Design review of a nanobody against a Hyphomicrobiales RNA-binding protein

The target is an RNA-binding protein from Hyphomicrobiales: MANSRSCIVSRREMEKEALLRFVAGPDNRIYPDLKETLPGRGVWVEARRACVEQAVAKNLFARSLKAQVTAEEDLADTVGRLLADRAIQALALARKAGLVVTGFVKVDGTIRSNQASLLFHGSDAAQDGRRKLAQAITFVRKMGGDEVAVFDCWTSAEMGTALGLDAATHAAAMEGGATSALRRAVERWLAYEGKPAGNGPENGHAATAGKGGSGDLN

The starting nanobody, numbered sequentially rather than by an antibody scheme, is: DVQLVESGGGLVQPGGSLRLSCAASGDISGLFEMGWYRQAPGKQRELVATIVLTGITNYADSVKGRFTISRDNAKNTVYLQMNSLRPEDTAVYYCNAAIRLDSGEFRNYWGQGTLVTVSS

Computed backbone of the complex, before any changes:
Amino acid sequence: MANSRSCIVSRREMEKEALLRFVAGPDNRIYPDLKETLPGRGVWVEARRACVEQAVAKNLFARSLKAQVTAEEDLADTVGRLLADRAIQALALARKAGLVVTGFVKVDGTIRSNQASLLFHGSDAAQDGRRKLAQAITFVRKMGGDEVAVFDCWTSAEMGTALGLDAATHAAAMEGGATSALRRAVERWLAYEGKPAGNGPENGHAATAGKGGSGDLN
Amino acid sequence: DVQLVESGGGLVQPGGSLRLSCAASGDISGLFEMGWYRQAPGKQRELVATIVLTGITNYADSVKGRFTISRDNAKNTVYLQMNSLRPEDTAVYYCNAAIRLDSGEFRNYWGQGTLVTVSS
Repeated sequence: MANSRSCIVSRREMEKEALLRFVAGPDNRIYPDLKETLPGRGVWVEARRACVEQAVAKNLFARSLKAQVTAEEDLADTVGRLLADRAIQALALARKAGLVVTGFVKVDGTIRSNQASLLFHGSDAAQDGRRKLAQAITFVRKMGGDEVAVFDCWTSAEMGTALGLDAATHAAAMEGGATSALRRAVERWLAYEGKPAGNGPENGHAATAGKGGSGDLN
Repeated sequence: DVQLVESGGGLVQPGGSLRLSCAASGDISGLFEMGWYRQAPGKQRELVATIVLTGITNYADSVKGRFTISRDNAKNTVYLQMNSLRPEDTAVYYCNAAIRLDSGEFRNYWGQGTLVTVSS
């Protein structure tokens, strides 16, 4: 109850985690407030790009606030960039916490020892490596191991940069607070953009657990 | 009560760089945004750059690509990195803080200003 708000677009009551907060600033413009730290009356929109676009197109911020406020045409793009930035920063923080390993051999070993909570493939990673790591996940699951969520939302270069490397074709995150925050940030970003949530190892990179694989990198 | 302490102004040749800083102190619990404005002789004060506490920035068209505003969250300090300075950037630069009061209204606080002179 205290953690629920109504979306100004759908008019549905939802948990705050499914919503984005917006606040009017001193220039009468609408600002996203992902951390819920800005002072003032908040209005809430379902955390999906299309909903933010509808709120802008239908002038719903002004109606809800009963005020002359302006939402910029690119507000949905701004939110997308902020969510993407938080997701990649969460990867960097998980690495700083000592929870991230990189490289095929270390990632495979971490999975097979039932220590991986998340697996990231570079979006440019070859299928052979993806397939081999999916096989590792499937094998551990059959032996009673924990679920591993799989994502491929960053290029190997983007992951490398966040991890202090030139590139990282595969990365695994071990259980911990920073890894839980990383998963939430990635899932929130992907849901906003209308992309599949992370899955197990079946059928490649998308929502359902799959046995798809990725290539090895040197 | 809110105090803004500015530094970094001065004389520089065209094409040069300066870095302004402004630290906010006092009762800043309603702080929403900080920024820089400038006023050239005979002109009205104009926005240069703002940064919202969450990191969203806005720039005047005349400074985009040359000026960068940033914030040190730990110190409630904002910086304006001014590169590729031009004679038309000559002005008194004022730090601004926009604070939302309990009434819901914003109050603007201003520094004393720091002079930037760009001359050949």

All structures and binding effects here are model predictions, not experimental findings.

In round 1, Val52Ile and Ile56Phe, both in CDR2, produce a predicted gain in binding over the starting design. Position 52 meets the target's Tyr31 and Leu38 with either side chain. Phe56 keeps the isoleucine's contacts with target Tyr31, Pro32 and Leu82 and also reaches Thr78, while binder Glu33 settles against target Pro26. The larger ring may cover this mostly nonpolar patch better, though neither change is tested alone. Both are carried forward.

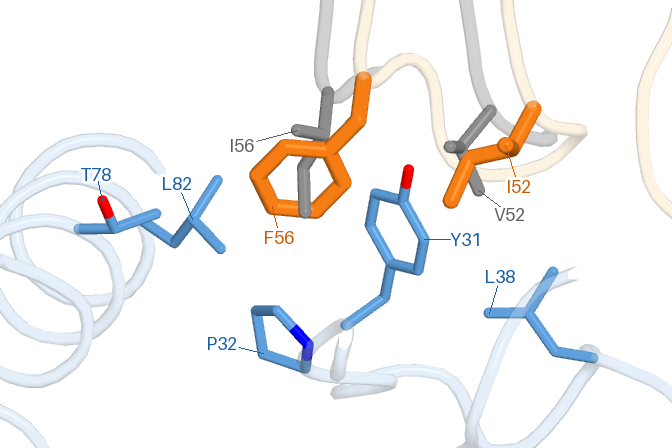
Val52Ile and Ile56Phe beside target Tyr31, Pro32, Leu38, Thr78 and Leu82, with old side chains gray, new ones orange and target residues blue. These views use one predicted model apiece and draw its polar contacts as dashes; the discussion ignores those that don't recur across predictions.

Round 2 makes Glu33Met in CDR1 and Asn108His in CDR3, and the predicted hold on the target is firmer than that of the best design so far. Glu33 lay against target Pro26 but near the like charge of Asp27. Methionine keeps the proline contact, adds target Tyr31 and presumably relieves the repulsion. His108 only grazes Pro26, where asparagine had no steady contact, so position 33 is the likelier contributor. Both changes are kept.

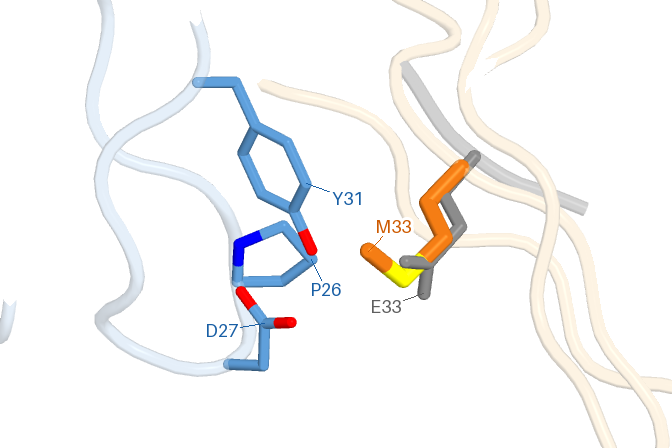
Glu33Met beside target Pro26, Asp27 and Tyr31.

In round 3, Met33Thr and the CDR3 change Phe106Trp are predicted to impair binding. The short threonine loses target Tyr31 and hardly reaches Pro26. Trp106 covers target Gly25 and Pro26 as phenylalanine did, but binder Arg100 loses its hydrogen bonds to the target backbone at Ala24 and Pro39, along with its Gly40 contact. Either change could be responsible, and neither is kept.

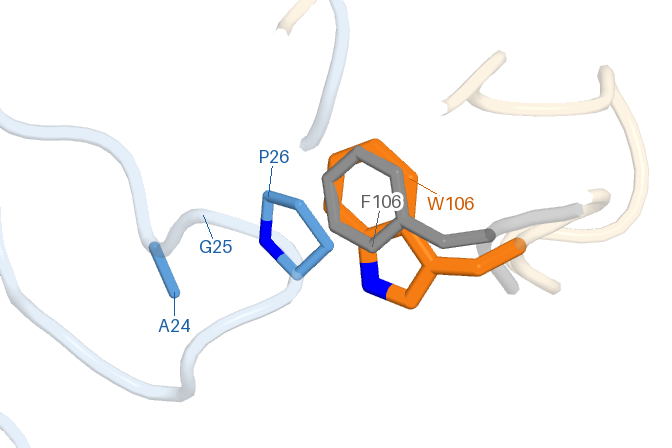
Phe106Trp beside target Ala24, Gly25 and Pro26.

Round 4 compares Gly30Gln in CDR1 and Arg100Ser in CDR3 with the best design so far, and the computed outcome is about flat. Serine still touches target Pro39 but gives up Gly40 and both backbone hydrogen bonds. Gln30 rests on Pro39, which glycine only brushed. Either that contact compensates or the bonds are worth less than they appear. The pair is set aside.

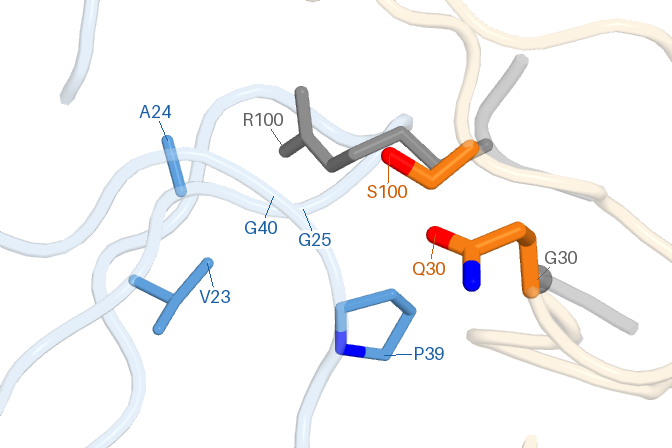
Gly30Gln and Arg100Ser beside target Ala24, Pro39 and Gly40.

In round 5, Phe56Leu and the CDR3 change Ala98Asp leave predicted binding about where it was. Phe56 touches target Tyr31 and Thr78 in this comparison, whereas leucine touches Pro32, Thr78 and Leu82, suggesting that another sizeable hydrophobic residue can serve. Asp98 lies against target Pro26 as alanine did, with no new polar partner. Neither is adopted.

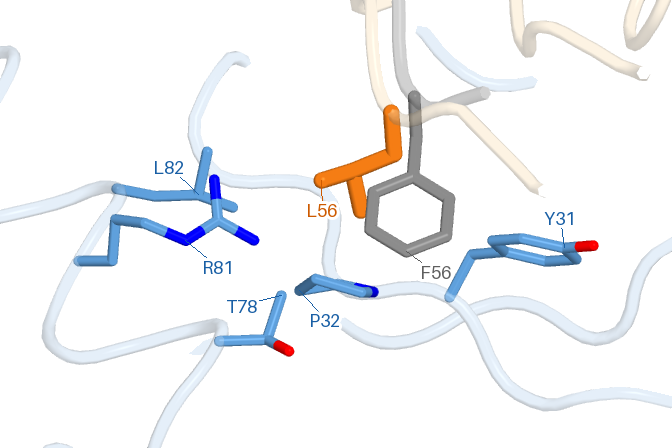
Phe56Leu beside target Tyr31, Pro32, Thr78 and Leu82.

Carrying Phe32Tyr and Met33Tyr in round 6, the binder forms a far weaker predicted interaction than the best design so far. Phe32, in CDR1, nestles among target Val23, Ala24, Gly25, Pro26, Tyr31, Leu38 and Pro39, and tyrosine retains only the last two. The binder shifts: Tyr33 adds target Gly25, and binder Leu47 and Thr50 find target Asp27, but binder Ile52, Leu53 and Thr54 all leave target Leu38. The pocket may have no room for a hydroxyl, although Tyr33 could share the blame. Both are dropped.

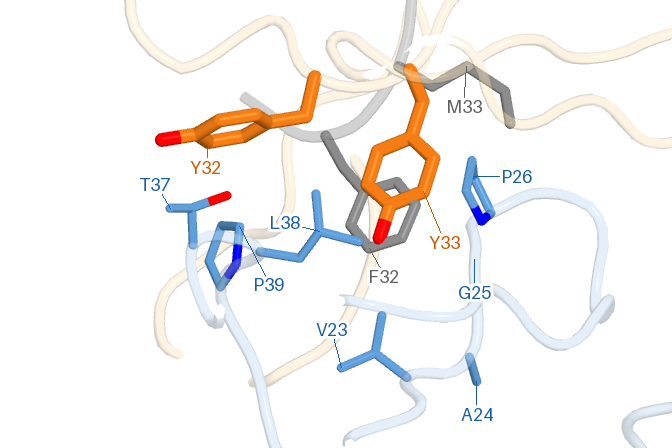
Phe32Tyr and Met33Tyr beside target Val23 to Pro26 and Thr37 to Pro39.

In round 7, Ile52Val and Arg100Val produce essentially no net change in predicted binding. Val52 keeps target Tyr31 and Leu38. Val100 stays against target Pro39 and Gly40 without the arginine's hydrogen bonds, again suggesting that those bonds are dispensable. The best design so far stands.

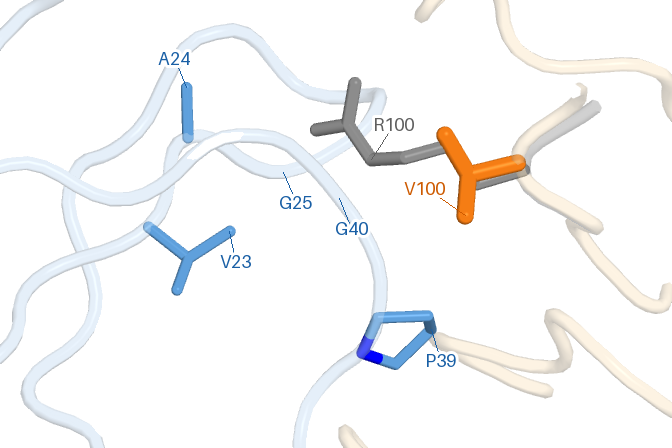
Arg100Val beside target Ala24, Pro39 and Gly40.

Round 8 tries Thr54Asp in CDR2 with Arg100Ala, and the modelled hold is looser. Threonine leaned on target Leu38, whereas aspartate loses that contact and sits near the target's negatively charged Asp33. Ala100 keeps only target Pro39, and binder Phe32 slips off target Ala24. Since other small residues at 100 appear tolerated, charge repulsion at 54 is a plausible cause. Neither change is kept.

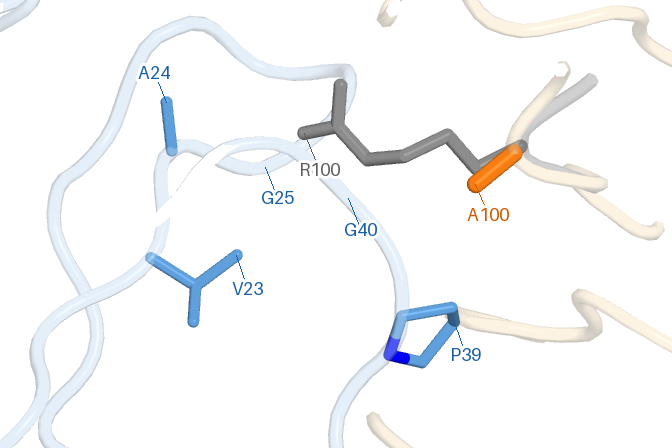
Arg100Ala beside target Ala24, Pro39 and Gly40.

Introduced in round 9, Gly30Trp and Phe56Val impair computed binding. Tryptophan makes fuller contact with target Pro39 than glycine did. Val56 touches target Tyr31 and Pro32 but falls short of Thr78, which phenylalanine and leucine both reach. Valine may be too small, or the tryptophan may strain its loop. Both are discarded.

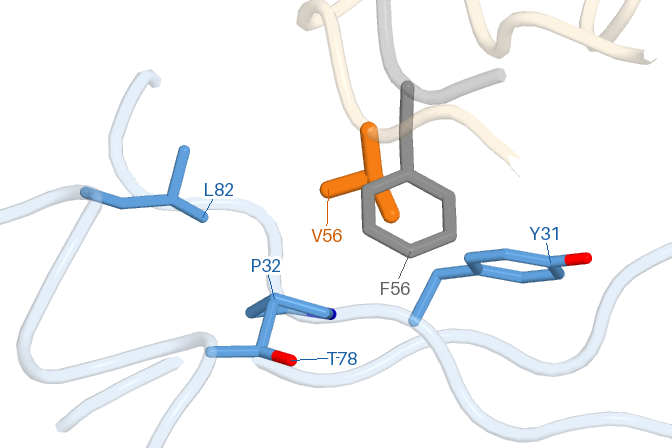
Phe56Val beside target Tyr31, Pro32, Thr78 and Leu82.

Round 10 sets Asn58His in CDR2 and Glu105Pro in CDR3 against the best design so far, with a roughly flat predicted result. Histidine lies against target Arg29 and Tyr31, where asparagine only skimmed Arg29. Position 105 has no steady target contact in either form. Binder Met33 gains target Asp27 while Arg100 loses its bond to target Pro39, so gains and losses may cancel. The pair is not retained.

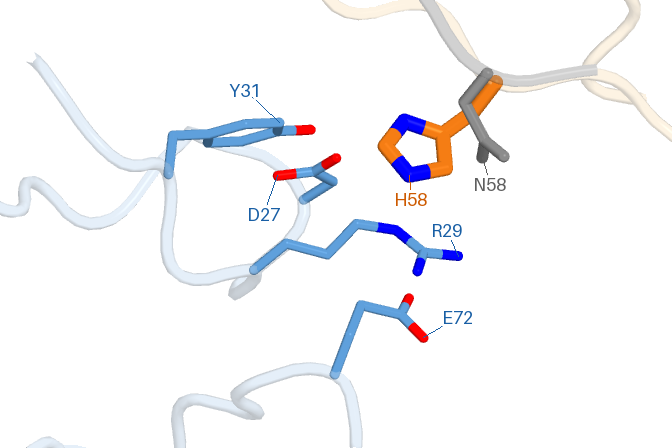
Asn58His beside target Asp27, Arg29 and Tyr31.

In round 11, Leu31Gln in CDR1 and Phe106Arg shift predicted binding sharply for the worse. Binder position 31 scarcely meets target Pro39 either way. Arg106 touches target Pro26 and hydrogen bonds to its backbone but no longer covers Gly25, and binder Arg100 comes away from target Pro39 and Gly40. A flexible, charged chain seems a poor substitute for a flat ring here, though glutamine's part is unresolved. Neither goes forward.

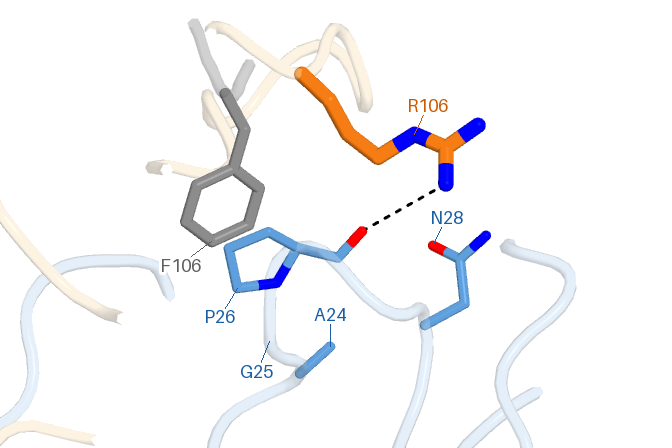
Phe106Arg beside target Ala24, Gly25, Pro26 and Asn28.

With Met33Tyr and Arg100Tyr in round 12, the modelled interaction is far weaker than that of the best design so far. Tyr33 keeps target Pro26 but loses Tyr31. Tyr100 contacts target Pro39 and Gly40 without the backbone bonds. These modest differences do not fully explain so large a drop, although both variants containing Tyr33 fare badly. The changes are dropped.

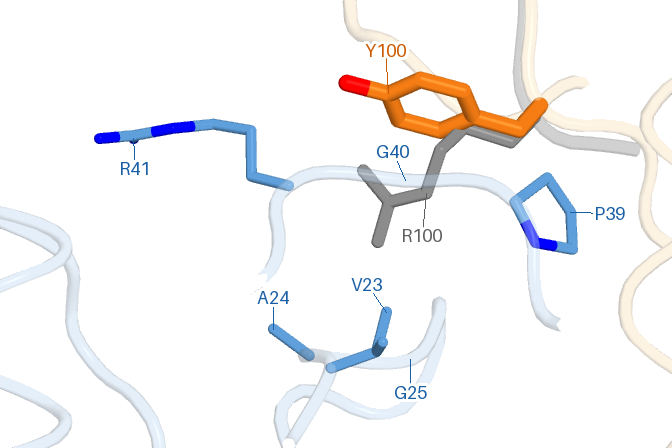
Arg100Tyr beside target Ala24, Pro39, Gly40 and Arg41.

In round 13, Met33Lys and Arg100Leu produce a large loss in predicted binding. Lysine keeps target Pro26 and forms a salt bridge with Asp27, but gives up Tyr31. Leu100 retains only target Pro39. The salt bridge does not rescue the pair, perhaps because partly burying a charge costs more than it returns. Neither is kept.

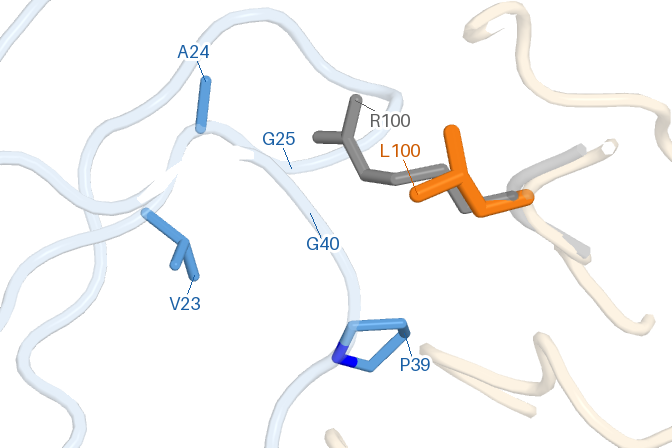
Arg100Leu beside target Ala24, Pro39 and Gly40.

Round 14 makes Leu53Phe in CDR2 and Phe106Tyr, and the expected hold is looser than that of the best design so far. Position 53 touches target Leu38 as before. Tyr106 still covers target Gly25 and Pro26 and adds a hydrogen bond to the Ala24 backbone. However, binder Phe32 loses Ala24 and Arg100 loses its bond to target Pro39, so the hydroxyl may be displacing its neighbours. Both are set aside.

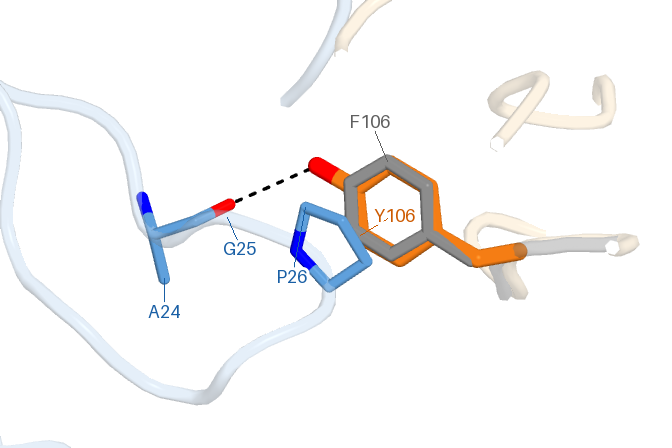
Phe106Tyr beside target Ala24, Gly25 and Pro26.

In round 15, Ile52Val and Asn58His are predicted to improve binding. Val52 preserves the contacts with target Tyr31 and Leu38, although binder Leu53 loses Leu38. His58 hydrogen bonds to target Arg29, which asparagine hardly reached. That bond may explain the gain, but each change appeared earlier in a neutral pair, so the benefit seems to depend on context. Both are kept.

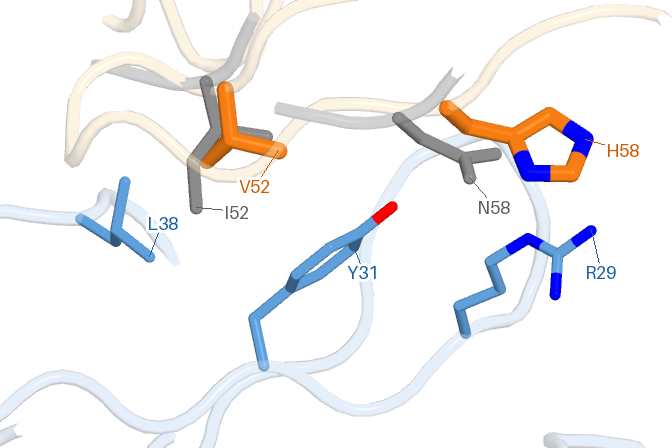
Ile52Val and Asn58His beside target Arg29, Tyr31 and Leu38.

The round 15 design is the best overall, with a confidently modelled interface and far better predicted binding than the start. It carries Glu33Met, Ile56Phe, Asn58His and Asn108His, with position 52 back at valine: DVQLVESGGGLVQPGGSLRLSCAASGDISGLFMMGWYRQAPGKQRELVATIVLTGFTHYADSVKGRFTISRDNAKNTVYLQMNSLRPEDTAVYYCNAAIRLDSGEFRHYWGQGTLVTVSS

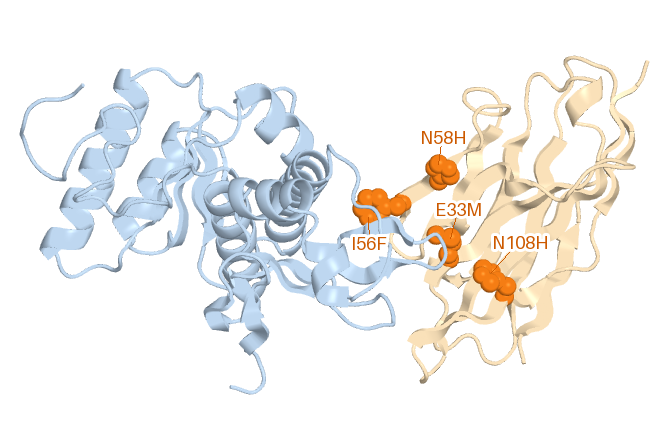
The final complex, with the target pale blue, the binder pale orange and side chains that differ from the start as orange spheres.

The predictions favor a mostly nonpolar binder face over the target's Pro26, Tyr31, Leu38 and Pro39. Binder Phe32 sits at its centre, with flexible, uncharged Met33 spanning target Pro26 and Tyr31, and Phe106 covering target Gly25 and Pro26. Binder position 56 does best with a hydrophobic side chain large enough to reach target Thr78, while valine at 52 and threonine at 54 suffice against target Leu38. At the edge, His58 can hydrogen bond to target Arg29. Binder Arg100 bonds to the target backbone, but serine and valine appear tolerated there.

The predictions argue against acidic residues at binder positions 33 and 54, near target Asp27 and Asp33. They also disfavor variants with tyrosine at 32, with threonine, tyrosine or lysine at 33, or with tryptophan, arginine or tyrosine at 106. All changes came in pairs, so these assignments are inferences, but a new polar bond repeatedly fails to make up for disturbed packing.